The binder covers a patch formed by a helix, the loop that follows it and the exposed edge of a β-strand, on a secreted protein from Microvirga. It is a 64-residue minibinder that lays its first helix against the target's helix and loop, and pairs its third strand with the target's strand. Nothing here is measured: the structures and outcomes all come from computational prediction.

Target sequence: MPRSKFFFCLAVLTILPVSARADFWTENGCNLDKPQPLFKNAGFRLDPKKGTAQETLKLSDGVTLRLEQSQCEYQTRTYTFILKEAPGDMDQVGWQYRKAVELLTLLESRSTPKLKFSDEKKALTSYARLVADPKPEVEINVTPPDAETPELITVADQVGQQDTRILVKIWSGPY

Starting design: NSTTRSEVRAIIARAQAEAAADGRIATAESVIEDGKIQLSIIATDPDGNEDTLLDITIPIREDN

This is the structural model for those sequences.
């Protein structure tokens, strides 16, 4: 009787692409995907290795916004307002907070698509009103901590010889 | 630490005075966690409507 045994040696060589376009959000299993542009025509640039995105928007003569976005479980947006002329009230307590509210208002009026910062401005205004010596980088809850999507905000300044910068940093999440 | 407590008491007193001038009662809660004070102040009107006046995290200073 002829032999009927037929042995199939199936060696499936699975060559995974070495460069399967790994990025920060895929490698870290993020709940959020990569950041999207917030503004029209603001020179959006993605850094898929660092997991950040940047945009730049001229708001008025002598005022430029640089936006940095970072996200995975939380979304972080850092609004850096670059002022050519130093604010006139920098010798007054809380000047950073008053300026941040003004700059967020300017951003609302000049952004496309339009943004709103009503709750953020309320929280910053209340902090600066109720605290005698408002400090930079204090974490201010814009929403209750148990909200569906909690939000924190901080305000900082960087006073240099060439410009003055107000940094408004907003965290939201987890998502 | 005593300086941080003094600052918190001053914030609460100012919020209570402001709320009272507007016919409201300010209630403050504070929690010490991880070297920080979480301070929340809510104003309540006679109808029971609540408004968050302040919700912040203050670092505790080392030098009293």
């Amino acid at each position: 009787m002829p032999r009927s045994k037929f042995f199939f040696c199936l060696a499936v060589l699975t060559i995974l692409p070495v460069s399967a376009r790994a990025d920060f959000w895929t490698e870290n299993g993020c709940n959020l995907d990569k950041p999207q542009p917030l503004f029209k025509n603001a020179g959006f640039r993605l850094d898929p290795k660092k997991g950040t995105a940047q945009e730049t928007l001229k708001l008025s003569d002598g005022v430029t916004l640089r936006l940095e976005q970072s996200q995975c479980e939380y979304q972080t947006r850092t609004y850096t307002f670059i002022l050519k002329e130093a604010p006139g009230d920098m010798d007054q307590v809380g000047w950073q907070y008053r300026k941040a509210v003004e700059l967020l208002t300017l951003l609302e009026s000049r952004s496309t698509p339009k943004l709103k910062f009503s709750d953020e401005k309320k929280a910053l205004t209340s902090y600066a009103r109720l605290v005698a010596d408002p400090k930079p980088e204090v974490e201010i809850n814009v929403t209750p901590p148990d909200a569906e999507t909690p939000e924190l905000i901080t305000v900082a300044d960087q006073v240099g010889q060439q410009d003055t910068r107000i940094l408004v940093k907003i965290w939201s999440g987890p998502y | 630490n005593s300086t941080t407590r003094s600052e918190v008491r001053a914030i609460i007193a100012r919020a209570q005075a402001e709320a009272a001038a507007d016919g409201r009662i300010a209630t403050a809660e504070s929690v010490i966690e991880d070297g920080k004070i979480q301070l929340s102040i809510i104003a309540t009107d006679p109808d029971g409507n609540e408004d968050t006046l302040l919700d912040i995290t203050i670092p505790i200073r080392e030098d009293n």

Residues numbered up to 64 belong to the binder, and all higher numbers to the target. Each candidate is built from the incumbent, the best design so far, and compared with it.

The first candidate has alanine in place of Glu18 and threonine in place of Leu54. Its engagement with the target likely fades sharply. In the incumbent, helix residue Glu18 forms a salt bridge with Arg129, and strand residue Leu54 rests on Tyr127. The variant has no reliable placement. It gives up both a charge pair and hydrophobic surface, so neither mutation can be blamed alone.

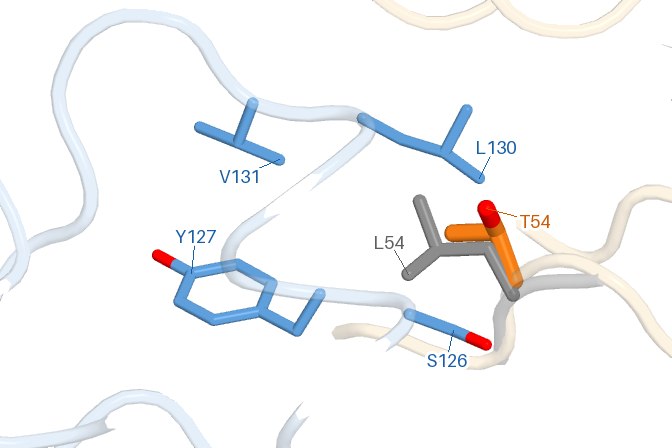
Threonine in place of Leu54, overlaid on the earlier pose near Ser126, Tyr127, Leu130 and Val131, with the old side chain gray, the new one orange and target residues blue. These views use one predicted model apiece and draw its polar contacts as dashes; the description keeps to bonds found in a majority of the models.

In this model, glycine in place of Glu18 appears to leave the binder worse at binding. The salt bridge and packing with Arg129 disappear, and a new contact between Leu54 and Leu130 does not compensate. Glycine may also loosen the helix.

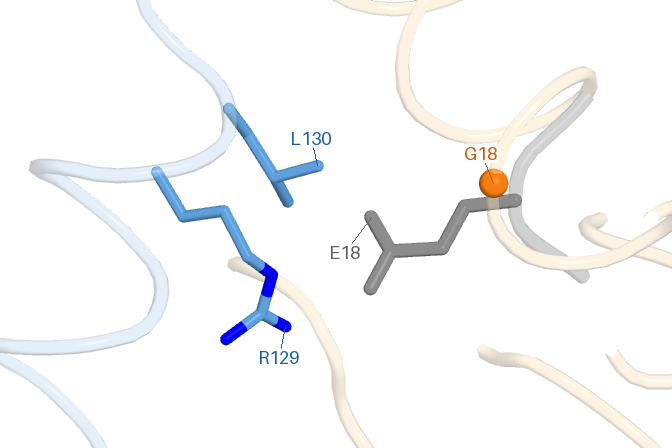
Glycine in place of Glu18, with target Arg129 and Leu130.

The mutant with glutamine in place of Asn1 and histidine in place of Gln38 should bind more avidly than the incumbent. Position 1, at the flexible terminus, still makes no lasting contact. His38, on the second strand, grazes Asn141, and Ile58 now leans on Val138. That added packing may help, though the credit cannot be divided between the mutations. Both are carried forward.

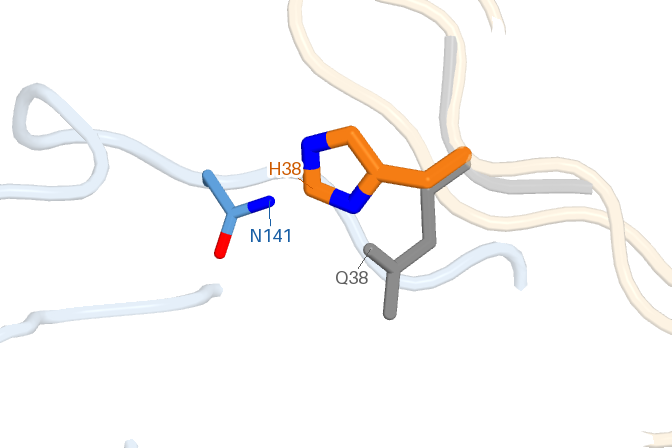
Histidine in place of Gln38, with target Asn141.

With leucine in place of Ile11, engagement likely drops steeply. Ile11 reaches from the helix to Val131, whereas the variant finds no dependable binding position. The two side chains are equal in size and similarly hydrophobic, which suggests that the fit depends on isoleucine's branching close to the backbone.

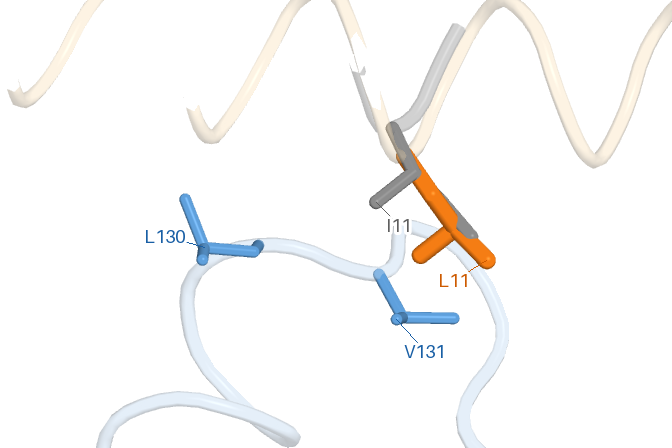
Leucine in place of Ile11, overlaid on the earlier pose near Leu130 and Val131.

Glutamine in place of Ser30 appears to leave the modelled binding no better or worse. Neither polar side chain holds a contact with the target from this first-strand position. The incumbent stays.

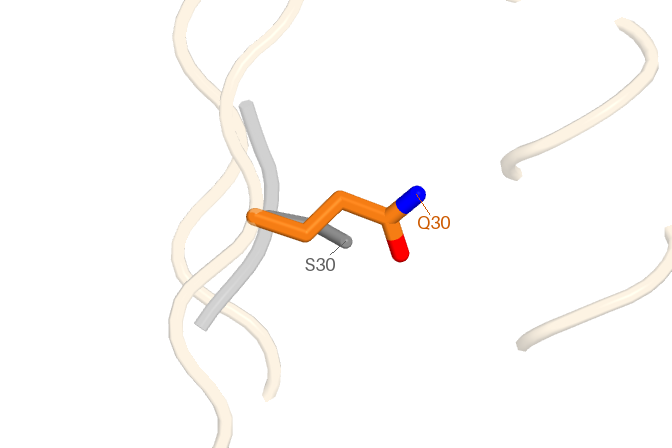
Glutamine in place of Ser30, with no target residue close enough to draw.

The mutant with glutamate in place of Asp55 should bind less avidly. This third-strand residue keeps its backbone pairing and packing with Asn141 but loses its additional hydrogen bond there, and Ile58 slips off Val138. The extra methylene probably carries the carboxylate past its partner.

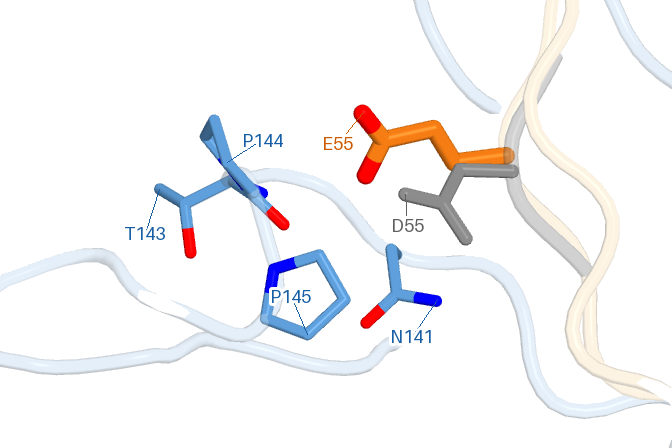
Glutamate in place of Asp55, with target Asn141, Thr143, Pro144 and Pro145.

Glutamate in place of Leu54 likely weakens engagement severely. Leucine's contact with Tyr127 gives way to a complex that cannot be modelled with confidence. Burying a carboxylate against an aromatic ring is costly, and this result, like the earlier candidate containing threonine, is consistent with a need for a nonpolar residue.

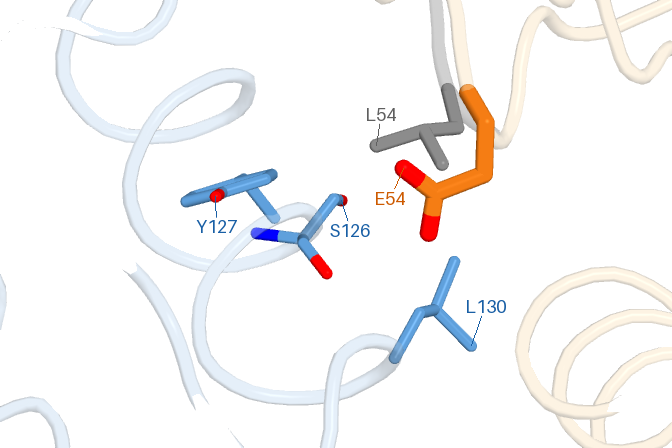
Glutamate in place of Leu54, overlaid on the earlier pose near Ser126, Tyr127 and Leu130.

In the model, phenylalanine in place of Leu53 appears to make a poorer binder. Leu53, on the third strand, only brushes Ser126 and Leu130, while the ring makes fuller contact with Leu130. The contacts do not explain the decline.

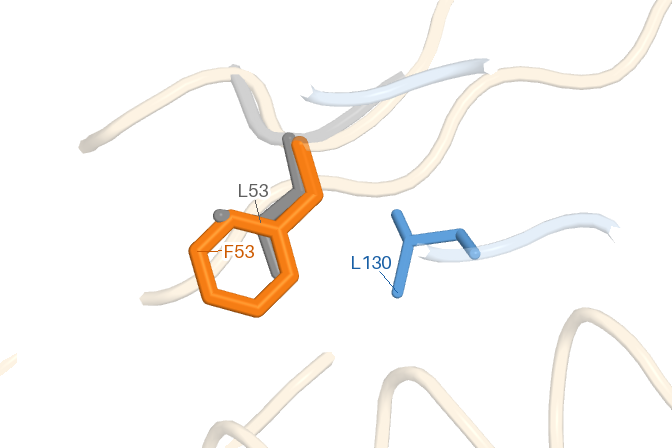
Phenylalanine in place of Leu53, with target Leu130.

The mutant with histidine in place of Thr57 should bind about as well as the incumbent. The backbone pairing with Glu139 persists, as suits a strand contact that needs no particular side chain. Histidine adds a hydrogen bond to Asn141, while Ile58 loses Val138. The mutation is not kept.

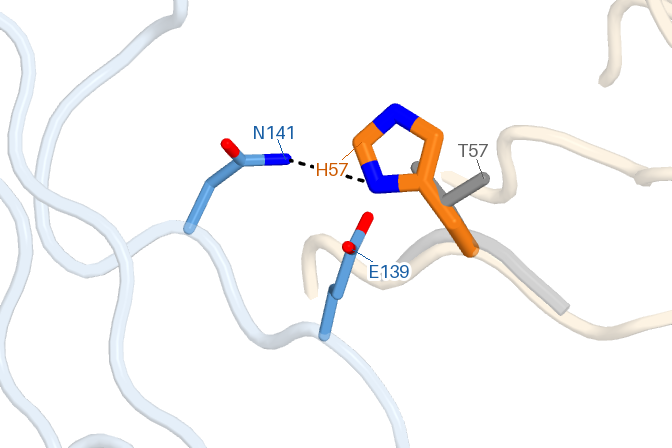
Histidine in place of Thr57, with target Glu139 and Asn141.

With arginine in place of Glu7, engagement likely fades a great deal. Glu7, early in the helix, has no stable target contact. Arginine just reaches Lys135, and Ile58 leaves Val138. Reversing the charge beside a lysine may introduce repulsion.

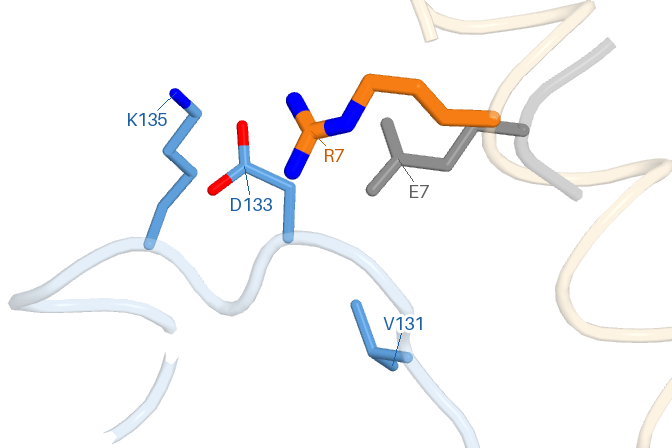
Arginine in place of Glu7, with target Val131, Asp133 and Lys135.

Leucine in place of Ile58 appears to leave predicted binding essentially unchanged. Both side chains sit against Val138, so this end of the third strand seems less particular about shape than position 11. Isoleucine stays.

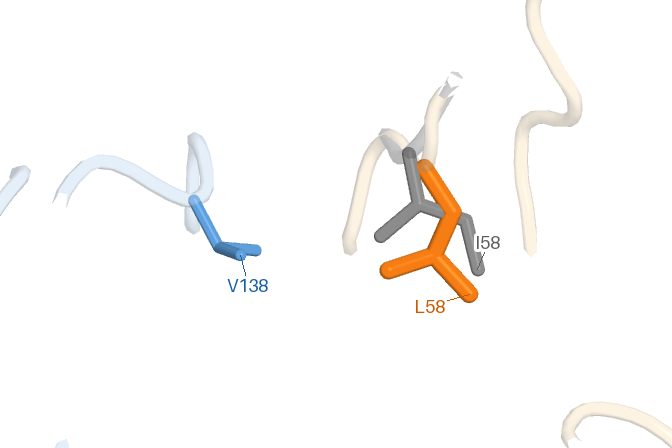
Leucine in place of Ile58, with target Val138.

The mutant with threonine in place of Glu29 and glutamate in place of Asp51 should bind less avidly. The binder adopts a different pose. Position 29, on the first strand and previously free of the target, now meets Ala123 and Ser126, while position 51, on the third strand, loses its salt bridge to Lys122. Either mutation could drive the rearrangement.

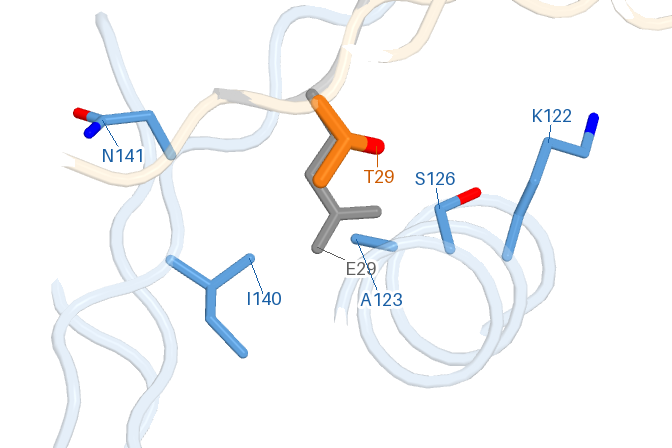
Threonine in place of Glu29, with the old binder overlaid on the new pose near Lys122, Ala123, Ser126, Ile140 and Asn141.

Tyrosine in place of Glu7 likely reduces engagement. Unlike glutamate, it lies against Val131 and hydrogen-bonds to the backbone of Asp133, so the contacts alone do not account for the result. Tyrosine and arginine both add bulk and remove a negative charge near Lys135, and either effect could matter.

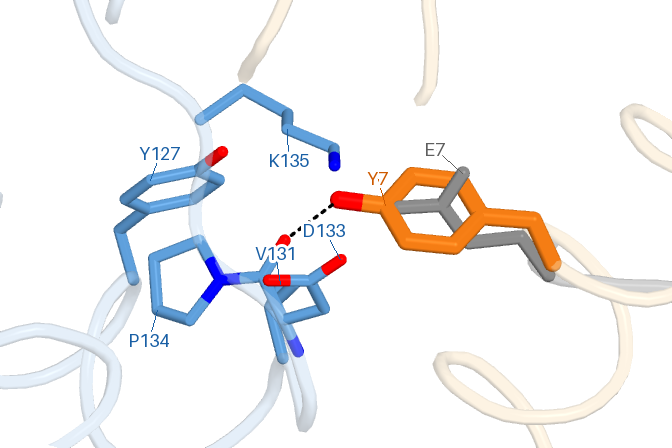
Tyrosine in place of Glu7, with target Tyr127, Val131, Asp133, Pro134 and Lys135.

In this model, aspartate in place of Ala10 together with glutamate in place of Asp51 appears to leave binding about level. Helix position 10 stays clear of the target, Arg14 gains a contact with Ala132, and this time Glu51 keeps the salt bridge to Lys122. Either acid can evidently reach the lysine, which points toward Thr29 as a contributor to the earlier rearrangement. Neither mutation is retained.

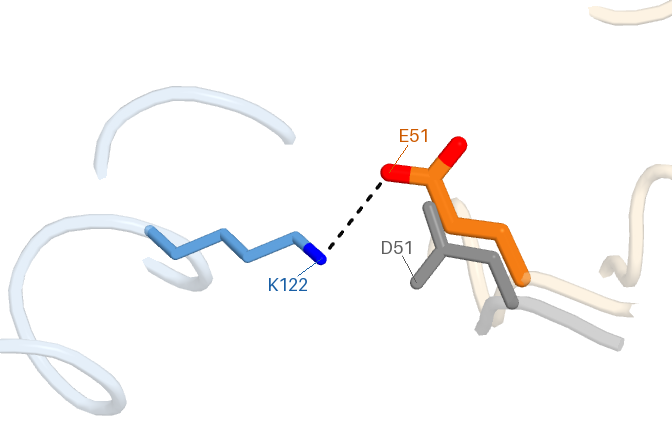
Glutamate in place of Asp51, with target Lys122.

The mutant with arginine in place of Ala15 should bind far less avidly. Alanine tucks the helix against Leu130, and with arginine no credible complex emerges. A long, charged side chain probably lacks room here, and it would bring positive charge close to Arg129.

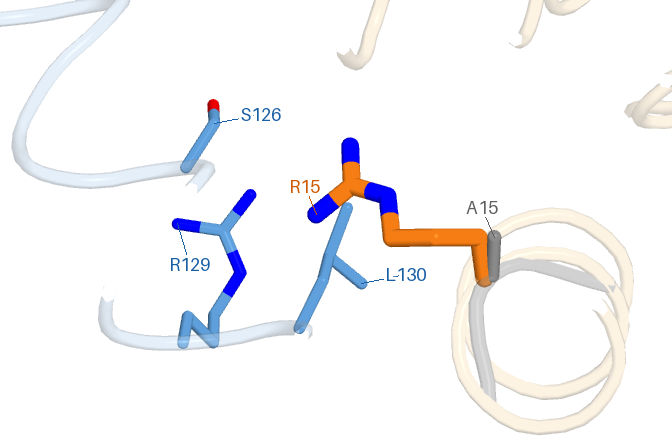
Arginine in place of Ala15, overlaid on the earlier pose near Ser126, Arg129 and Leu130.

With isoleucine in place of Leu53 and glutamate in place of Asp55, engagement likely falls heavily. The pose shifts, although position 53 still only skims Ser126 and Leu130. Glu55 again keeps the backbone pairing but lacks the additional hydrogen bond to Asn141, and now also touches Pro145. The predicted loss exceeds that of Glu55 alone, so isoleucine seems to add to the cost, at least in this combination.

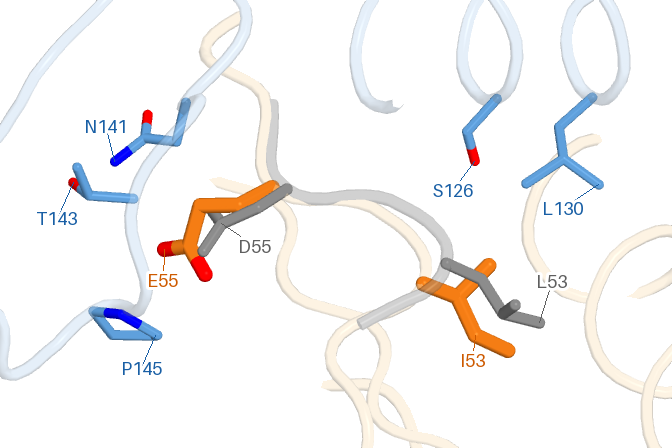
Isoleucine in place of Leu53 and glutamate in place of Asp55, with target Ser126, Leu130, Asn141, Thr143 and Pro145.

Leucine in place of Ile56 appears to make the modelled binding worse. Both residues nestle among Tyr127, Val138 and Ile140, but the neighboring contact between Ile58 and Val138 lapses. The β-branched isoleucine may fill this hollow better and favor the extended strand.

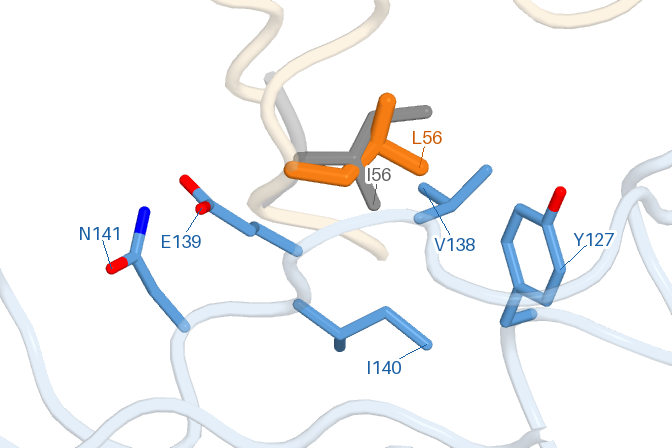
Leucine in place of Ile56, with target Tyr127, Val138, Glu139, Ile140 and Asn141.

The mutant with alanine in place of Arg9 should bind more avidly. Neither residue at this helix position engages the target, and Ile58 actually loses Val138, so the contacts offer no explanation. Alanine's preference for helices or the removal of a positive charge might contribute. This candidate becomes the incumbent.

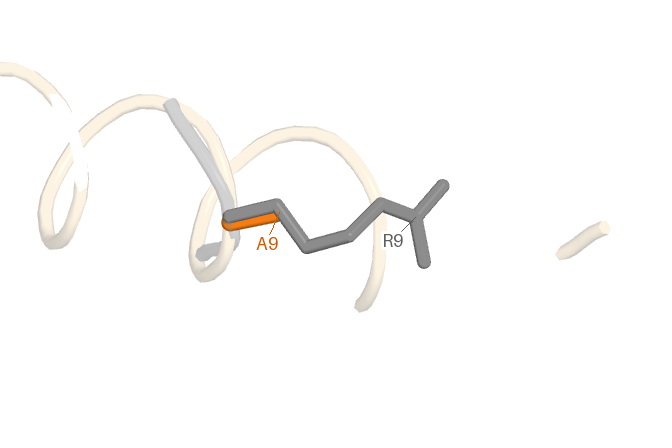
Alanine in place of Arg9, with no target residue close enough to draw.

With isoleucine in place of Thr3, engagement likely intensifies. This position in the N-terminal loop remains out of contact, but Gln1 now rests on Lys135 and Ile58 returns to Val138. The effect is presumably indirect, perhaps through repositioning of the terminus. The mutation is kept.

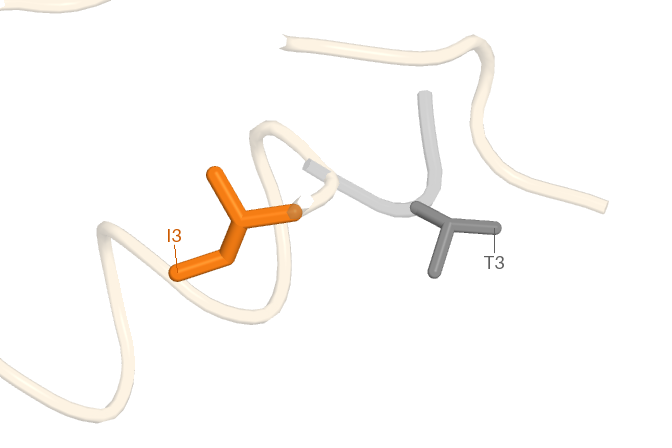
Isoleucine in place of Thr3, with the old binder overlaid on the new pose and no target residue close enough to draw.

That candidate is the best overall, carrying Gln1, Ile3, Ala9 and His38. Its interface is modelled with confidence, and it is predicted to bind far better than the starting design.

Final design: QSITRSEVAAIIARAQAEAAADGRIATAESVIEDGKIHLSIIATDPDGNEDTLLDITIPIREDN

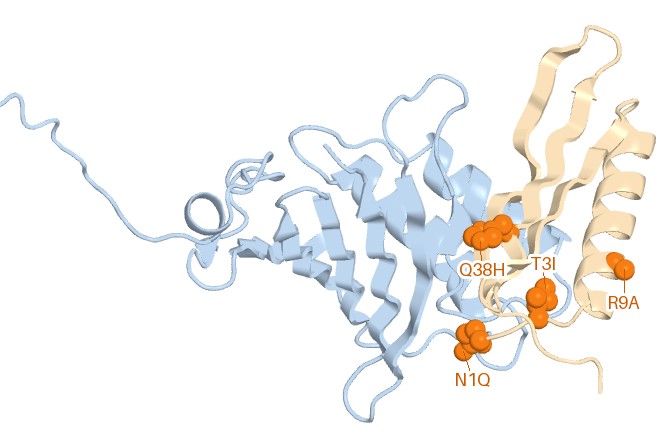
The final complex, with the target pale blue, the binder pale orange and the side chains that differ from the start as orange spheres.

On this target, the predictions favor a closely fitted hydrophobic center: isoleucine at binder position 11 against Val131, a small residue at 15 beside Arg14 on Leu130, leucine at 54 on Tyr127, and isoleucine at 56 among Tyr127, Val138 and Ile140. Position 58 accepts isoleucine or leucine at Val138. Around that center, they favor glutamate at 18 for Arg129, an acid at 51 for Lys122, and backbone pairing from 55 and 57 to Asn141 and Glu139, with the short aspartate at 55.

They disfavor charged replacements at 15 and 54, leucine at 11 and 56, and replacing Glu7 or Leu53 with bulkier residues, even when these add contacts. The predicted gains come from the periphery, including the N-terminus, where Gln1 ends up against Lys135 and Pro136, with the central side chains left as they are.